Biochemist: The target is a DUF5678 domain-containing protein from Pandoraea, or possibly one domain of it: MSDSNRTSGKDEGSGGQGDDRLDLPKSLTREGHVVWFHEYKKYLGYAWDESAGEIRRAHVSDPEHAIYFETFAEAMVATDRLMGPHVIIRAAKRGDKPRLLR

The starting binder is a nanobody: QVQLVESGGGLVQAGGSLRLSCAASGRTSSIKLFGWFRQAPGKEREIVGAISSTGRSAYYADSVRGRVTISRDYAQNTVYLQMNSLKPEDTAVYYCAAEGGAGLRSLRSTSSWDYWGQGTQVTVSS

Computed backbone of the complex, before any changes:
């Protein structure tokens, strides 16, 4: 489970100052783009919801279990605001500190 | 206890098709989800897709979407992976997995899957 107290600057669209509210994870486990739900400190993944009997997108805690998208555009269309506030972050390789993408 | 045995692997030319089978035995009524994983040389094991025990919900990884179908034979407790339009990149050991736990469980978490088969090799030549 990835939990990072180190953060890069915040991108608020309205010009908020860089702050640690995004709480970016210290590292990712693969090259690629992931959706980071900064308020929950979780990623977009897929899960089996036994009570509902369905496979669905869900928040996952471990970066090993996240969906890694090849492109920023794929990551952007993979989510909506109903799942919570989020940003797209990218790592160039396993273990890298991820970079915020707009 | 549940036991899973894969079969149907082999050598196939690129563009070809192959159907893998996973026979489940034991206390199979407790299984809620079946999955197919694969592991290529030098890579980590990755999910290919999953299907609920009822067949009403399915997932396919982007790398195989549109080329594979997971289905069940309820009478024989068998899960199939039909693979079409095979590419050399599909060369891997393919594993069947199953789980029956409660709650919300990440598909990519290999620790969420209670039972695993021995794997079957698929080799796609160009």
């Amino acid at each position: 489970m990835s939990d990072s107290n180190r953060t890069s600057g915040k991108d608020e669209g309205s010009g908020g100052q860089g702050d640690d509210r995004l709480d970016l994870p210290k590292s990712l486990t693969r090259e690629g783009h992931v959706v980071w739900f900064h308020e929950y400190k979780k990623y977009l993944g897929y899960a089996w919801d036994e009570s509902a009997g369905e496979i669905r997108r869900a928040h996952v805690s471990d970066p090993e279990h996240a969906i890694y998208f090849e492109t920023f555009a794929e990551a952007m269309v993979a989510t909506d605001r109903l799942m919570g506030p989020h940003v797209i972050i990218r790592a160039a390789k396993r273990g890298d500190k991820p970079r915020l993408l707009r | 206890q549940v036991q899973l045995v894969e079969s149907g692997g082999g050598l196939v030319q690129a563009g070809g098709s192959l159907r893998l089978s996973c026979a489940a035995s034991g206390r199979t009524s407790s299984i809620k989800l079946f999955g197919w994983f694969r592991q290529a040389p030098g890579k980590e094991r990755e999910i290919v897709g999953a299907i609920s025990s009822t067949g009403r919900s399915a997932y396919y990884a982007d790398s195989v979407r549109g080329r594979v179908t997971i289905s069940r034979d309820y009478a024989q407790n068998t899960v199939y992976l039909q693979m079409n339009s095979l590419k050399p990149e599909d060369t891997a050991v393919y594993y069947c997995a199953a789980e029956g736990g409660a709650g919300l469980r990440s598909l990519r978490s290999t620790s969420s899957w209670d039972y695993w088969g021995q794997g079957t090799q698929v080799t796609v030549s160009s």

Where do they meet?

Structural biologist: Mainly on the target's strands, at Tyr46, Ala47, Trp48 and Ile55, and beside them at His65 and Ile67. The binder's CDR3 makes backbone hydrogen bonds to Tyr46, Trp48 and Glu50, while CDR1 and CDR2 pack around Trp48 and Ile55. Numbering is sequential along each chain, not an antibody scheme. All structures and changes in binding here are predictions, not measurements.

Biochemist: What does Arg108Phe + Ser109Gly do in the binder's CDR3?

Structural biologist: By the model, this mutant is more likely to bind, and it becomes the incumbent. Arg108 lay against the target's His65 and Ile67, near the like-charged target Arg30. Phenylalanine removes that charge and also reaches Tyr46 and Ala66. Gly109 largely lets go of His65, which gains a hydrogen bond from binder Ser106. Either substitution could be responsible.

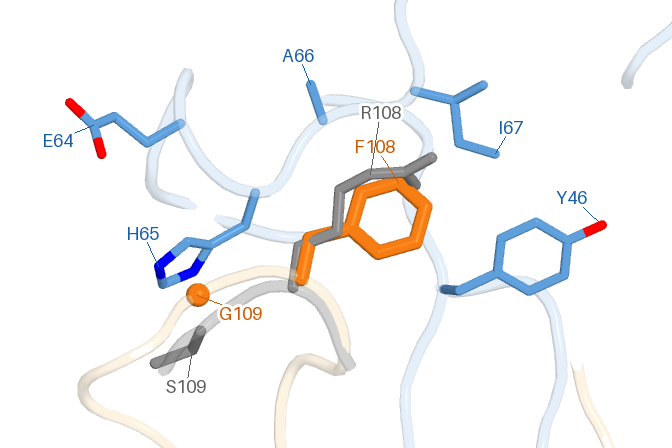
Arg108Phe + Ser109Gly by the target's Tyr46, His65 and Ile67, with old side chains gray, new ones orange and target residues blue. Each close-up shows one of several predicted models, with close polar atoms joined by dashes; the text goes by what most predictions agree on, which may be fewer bonds.

Biochemist: And Phe108Leu?

Structural biologist: The modelled interaction gets weaker. Leucine still meets the target's Tyr46, His65 and Ile67 but loses Ala66. Gains elsewhere, including a salt bridge from binder Lys32 to target Glu50, don't compensate. Being hydrophobic seems insufficient here; reach and shape may matter more.

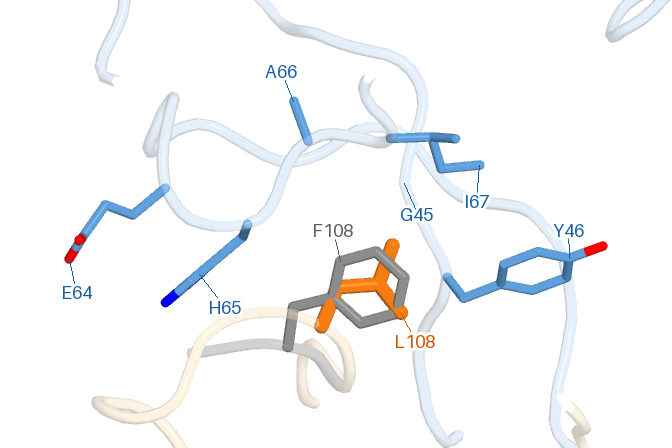
Phe108Leu near the target's Tyr46, His65, Ala66 and Ile67.

Biochemist: What about Ser52Gly + Arg105Phe, in CDR2 and CDR3?

Structural biologist: That mutant is far less likely to bind, by the model. In the incumbent, Ser52 rests on the target's Trp48 and Arg105 pairs with its backbone. The mutant has no reliable placement, so I can't describe new contacts or single out either substitution.

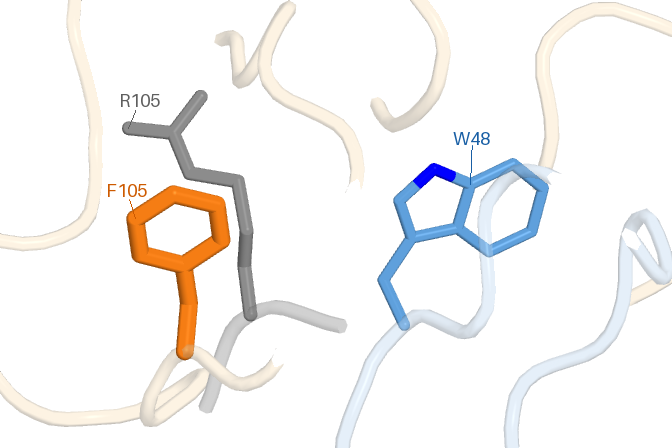
Arg105Phe beside the target's Trp48, with the mutant laid onto the incumbent's pose.

Biochemist: How does Ala58Val + Leu107Ala fare?

Structural biologist: Predicted binding gets much weaker, with no trustworthy complex. Ala58, in CDR2, only grazes the target's Ile55. Leu107, in CDR3, packs against Tyr46 and Ile55 and hydrogen-bonds to Tyr46's backbone. Shortening it probably leaves a hydrophobic gap, though the valine may contribute.

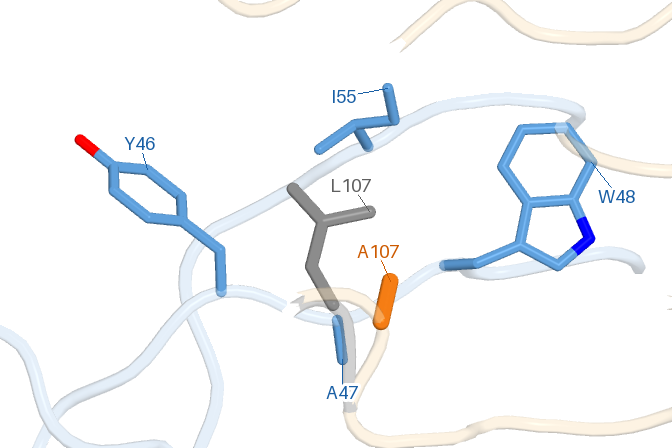
Leu107Ala among the target's Tyr46, Ala47, Trp48 and Ile55.

Biochemist: Suppose CDR2 takes Ser52Leu + Ser57Met.

Structural biologist: The model makes binding less likely. Leu52 touches the target's Trp48, as serine did. Met57 keeps the contact with Glu54 and adds packing on Ile55, but loses serine's hydrogen bond to the Ile55 backbone. Binder Tyr59 also comes off Ile55. The added bulk may be a poor trade for that bond.

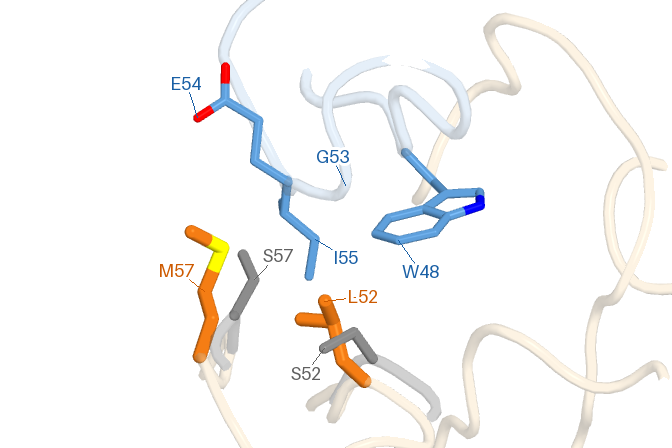
Ser52Leu + Ser57Met by the target's Trp48, Glu54 and Ile55.

Biochemist: And Phe108Ser + Gly109Ser?

Structural biologist: The modelled interaction gets much weaker. Both serines touch the target's His65, but position 108 gives up Tyr46, Ala66 and Ile67, and binder Ser106 loses its hydrogen bond to His65. Serine is probably too short to cover this patch, although restoring Ser109 may cost something too.

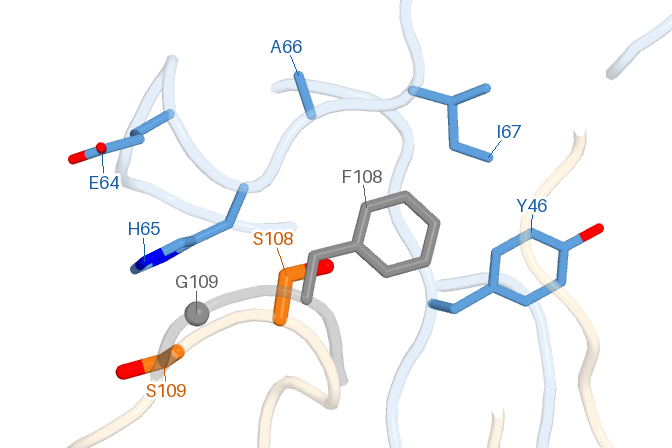
Phe108Ser + Gly109Ser near the target's Tyr46, His65 and Ile67.

Biochemist: What happens with Ser57Lys + Gly109Trp?

Structural biologist: Binding becomes far less likely, by the model, and no convincing arrangement emerges. Lysine might seem suited to the target's Glu54, but it replaces the serine that bonds to Ile55's backbone. Tryptophan adds great bulk where glycine just skimmed His65. Either could be disruptive.

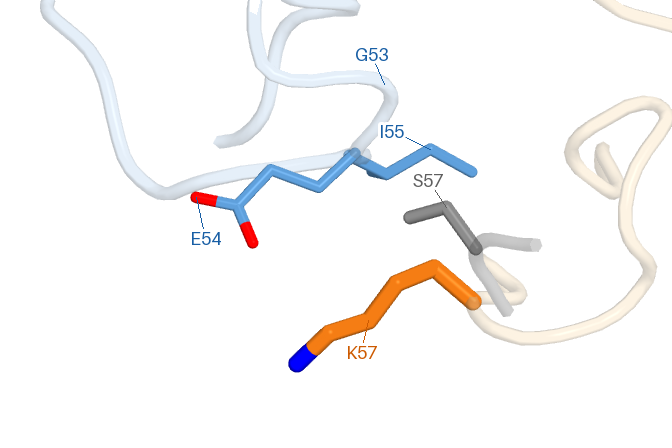
Ser57Lys beside the target's Gly53, Glu54 and Ile55.

Biochemist: Take Tyr59Arg + Leu107Asp.

Structural biologist: The predicted interaction is much weaker, and the binder's position becomes uncertain. Tyr59 in CDR2 and Leu107 both cover the target's Tyr46 and Ile55. Charged side chains are costly to bury against such a hydrophobic surface, which is a plausible cause.

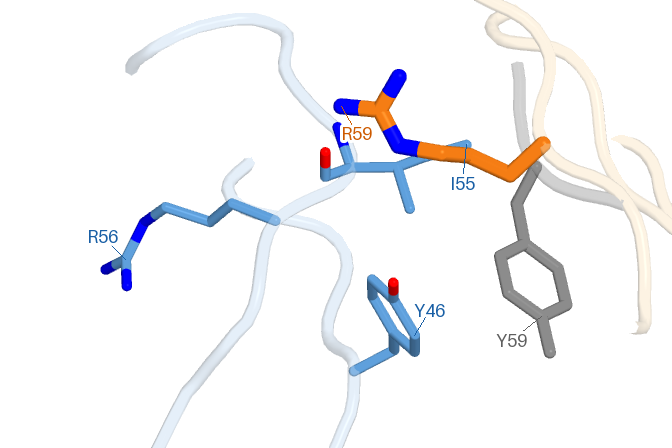
Tyr59Arg near the target's Tyr46, Ile55 and Arg56, with the mutant laid onto the incumbent's pose.

Biochemist: What of Leu104Phe + Leu107Gly, both in CDR3?

Structural biologist: By the model, it is far less likely to bind. Phe104 keeps leucine's contacts with the target's Ala47 and Asp49. Gly107 retains the backbone bond to Tyr46 but has no side chain to pack there or on Ile55. The binder shifts, and its Ser106 and Phe108 leave His65. I suspect the missing Leu107 side chain, though the pair doesn't isolate it.

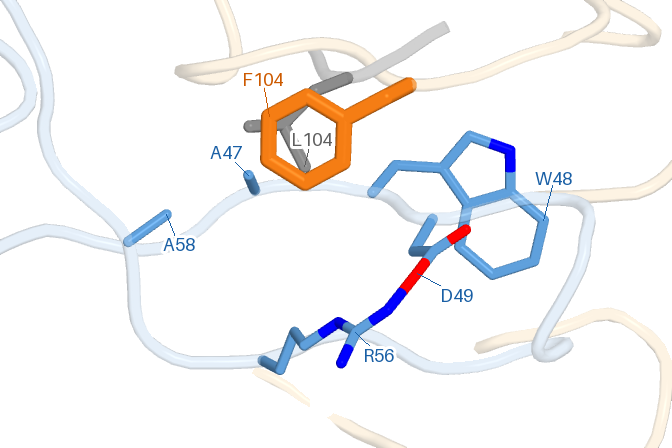
Leu104Phe by the target's Ala47, Trp48 and Asp49.

Biochemist: And Glu99Ile + Ser106Pro in the same loop?

Structural biologist: The modelled interaction gets stronger, so this is the new incumbent. Glu99 hardly reached the target's Trp48, whereas isoleucine packs against it, as binder Arg105 and Leu107 now do. Pro106 gives up serine's hydrogen bond to His65 but stays against that residue and adds Val60. Better hydrophobic coverage or a stiffer loop could explain the gain.

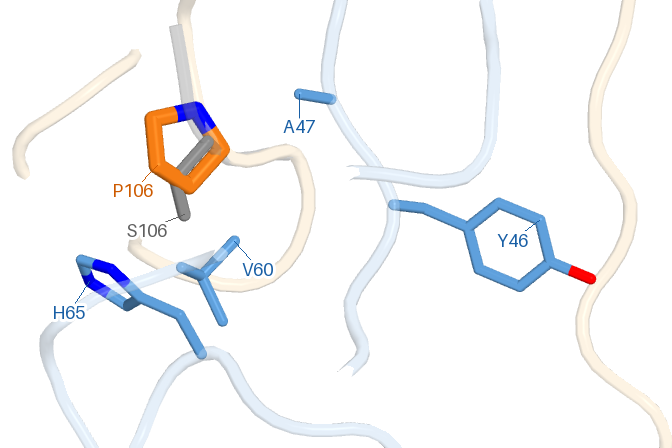
Ser106Pro near the target's Val60 and His65.

Biochemist: What does Ile99Arg do on its own?

Structural biologist: It makes binding less likely, by the model. Arginine scarcely meets the target's Trp48, binder Arg105 and Leu107 stop packing there, and Gly103 loses a hydrogen bond to the target's Glu50. That suggests Trp48 prefers a hydrophobic neighbor at 99.

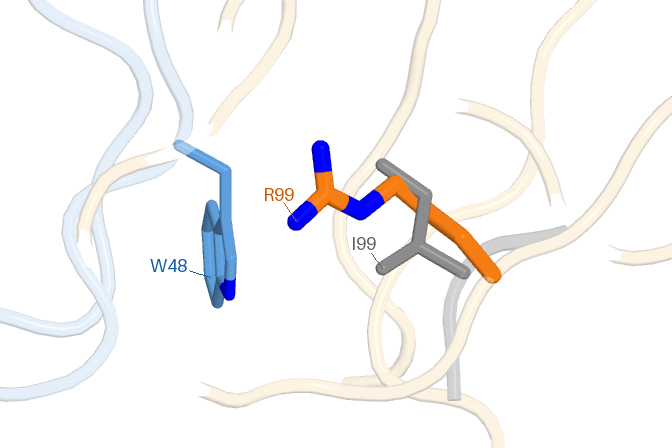
Ile99Arg beside the target's Trp48.

Biochemist: How about Ser52Asn + Ala102Ser?

Structural biologist: Predicted binding is about the same, so the incumbent stays. Asn52 keeps the contact with the target's Trp48 and adds a hydrogen bond to Gly53's backbone, while binder Leu107 slips off Trp48. Position 102, in CDR3, only brushes the target's Glu50 either way. An extra hydrogen bond needn't bring a net gain.

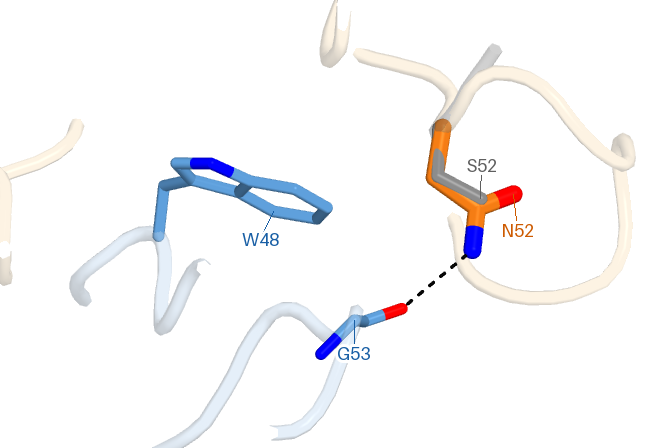
Ser52Asn by the target's Trp48 and Gly53.

Biochemist: And Ala58Thr?

Structural biologist: The modelled interaction is essentially unchanged, and the substitution isn't kept. Threonine, like alanine, lies at the fringe of the target's Ile55. Tolerance of a branched residue here hints that Leu107Ala was the costlier partner of Ala58Val.

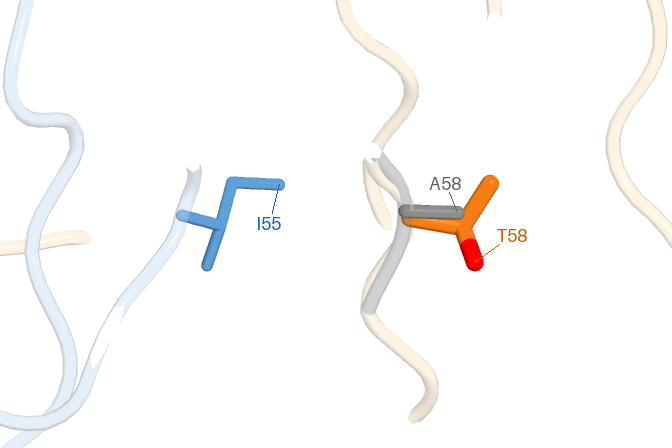
Ala58Thr beside the target's Ile55.

Biochemist: What if Phe108Arg restores the original residue?

Structural biologist: The mutant is about as likely to bind, by the model, and the incumbent keeps phenylalanine. Arginine loses packing on the target's Tyr46 and Ile67 and again approaches Arg30, but it holds His65 and hydrogen-bonds to Ala66's backbone. So a ring isn't essential in this background. Both residues reach Ala66, which leucine and serine didn't. The earlier gain from Arg108Phe + Ser109Gly may also owe something to the glycine.

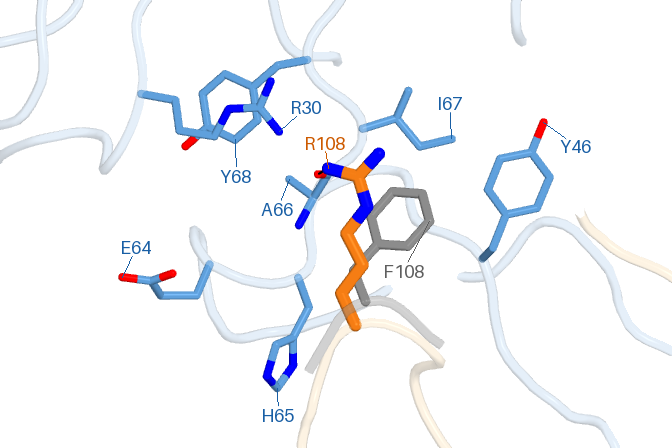
Phe108Arg among the target's Arg30, Tyr46, His65, Ala66 and Ile67.

Biochemist: What about Leu107Asp alone?

Structural biologist: The model makes binding far less likely and finds no dependable complex. In this incumbent, leucine nestles among the target's Tyr46, Ala47, Trp48 and Ile55. A short, charged side chain presumably cannot fill that space or shed its water cheaply. Here the loss needs no help from Tyr59Arg.

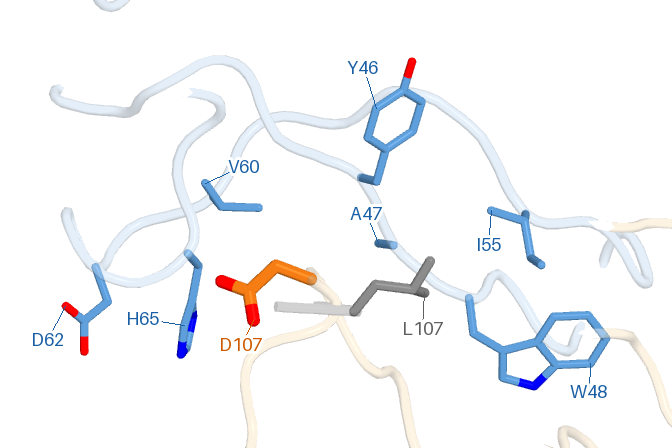
Leu107Asp near the target's Tyr46, Ala47, Trp48 and Ile55, with the mutant laid onto the incumbent's pose.

Biochemist: And Trp113Tyr, toward the end of CDR3?

Structural biologist: The modelled interaction gets stronger, making this the incumbent. Neither residue touches the target consistently, and binder Arg105 and Leu107 actually lose their packing on the target's Trp48. The contacts don't explain the improvement.

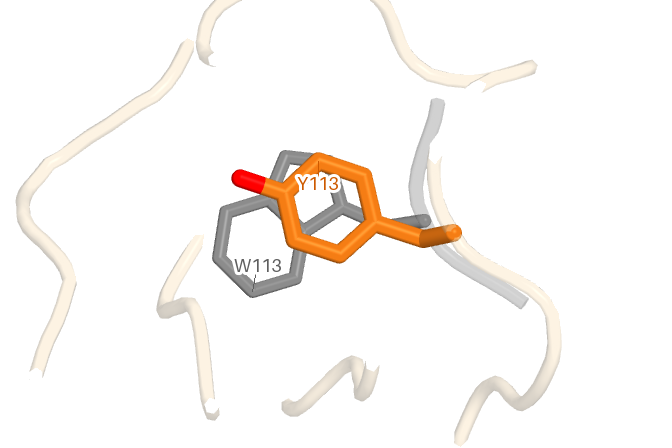
Trp113Tyr, with no target residue close enough to be drawn.

Biochemist: How does Gly101Ser + Leu104Lys compare?

Structural biologist: Predicted binding hardly moves, and neither substitution is carried forward. Ser101 stays on the margin of the target's Glu50, as glycine did. Lys104 packs on Ala47 and Asp49 like leucine, perhaps through its long hydrocarbon stem, and forms no salt bridge with Asp49.

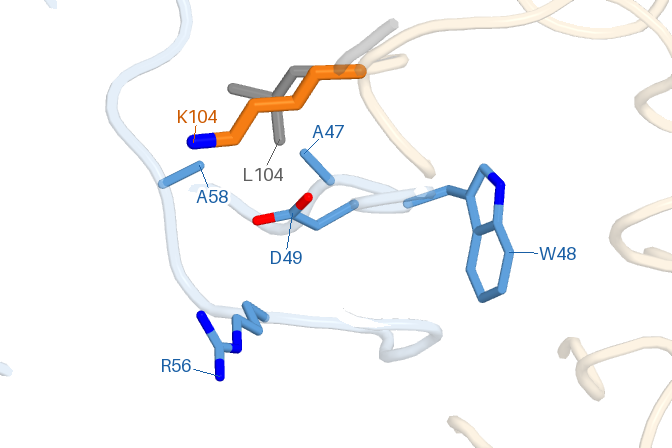
Gly101Ser + Leu104Lys, showing Leu104Lys by the target's Ala47 and Asp49.

Biochemist: And Leu107Trp?

Structural biologist: It is far less likely to bind, by the model, with no credible docking. Tryptophan is hydrophobic but probably too large for leucine's place against the target's Tyr46 and Ile55. Size seems to matter here as well as chemistry.

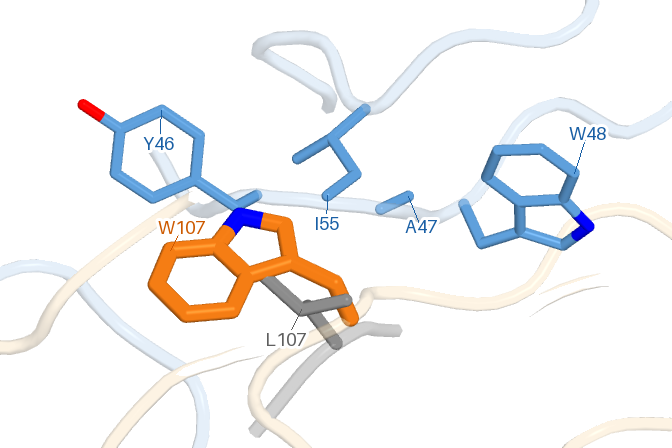
Leu107Trp near the target's Tyr46, Trp48 and Ile55, with the mutant laid onto the incumbent's pose.

Biochemist: Which design comes out best overall?

Structural biologist: The one carrying Glu99Ile + Ser106Pro + Arg108Phe + Ser109Gly + Trp113Tyr. Its interface is confidently predicted, and by the model it is far more likely to bind than the start. Its sequence is: QVQLVESGGGLVQAGGSLRLSCAASGRTSSIKLFGWFRQAPGKEREIVGAISSTGRSAYYADSVRGRVTISRDYAQNTVYLQMNSLKPEDTAVYYCAAIGGAGLRPLFGTSSYDYWGQGTQVTVSS

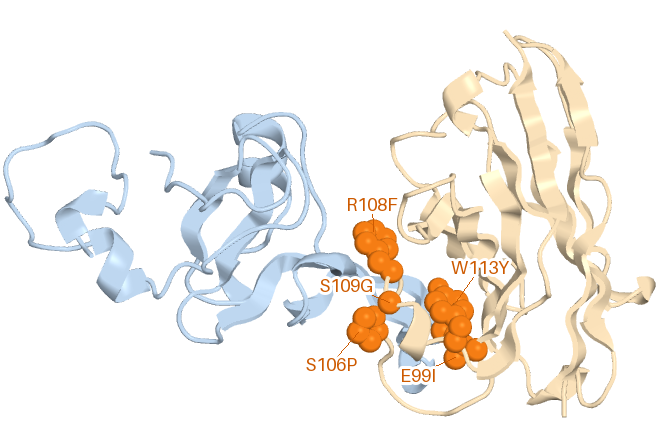
The final complex, with the target pale blue, the binder pale orange and side chains that differ from the start as orange spheres.

Biochemist: So what does this target want from a binder?

Structural biologist: The predictions favor a CDR3 that pairs with the backbone of the target's Tyr46 and Trp48, through binder positions 107 and 105, with fitted hydrophobic packing around it. Leu107 looks the most demanding, covering the target's Tyr46 and Ile55 alongside binder Tyr59. The target's Trp48 is best served by hydrophobic Ile99, with binder Lys32, Leu33 and serine or asparagine at 52. Lys32 also forms a salt bridge to the target's Glu50, and Ser57 bonds to the backbone of its Ile55.

Around the target's His65, the favored set is Pro106, Gly109 and a side chain at 108 that reaches the target's Ala66, either phenylalanine or arginine. Tyr113 is preferred for reasons the contacts don't show, while binder positions 58, 101, 102 and 104 allow some variation.

The predictions argue against shrinking, enlarging or charging Leu107, against leucine or serine at 108, and against arginine at 99. Bulky replacements at 57 and 109 are also suspect, though they appear only in paired substitutions.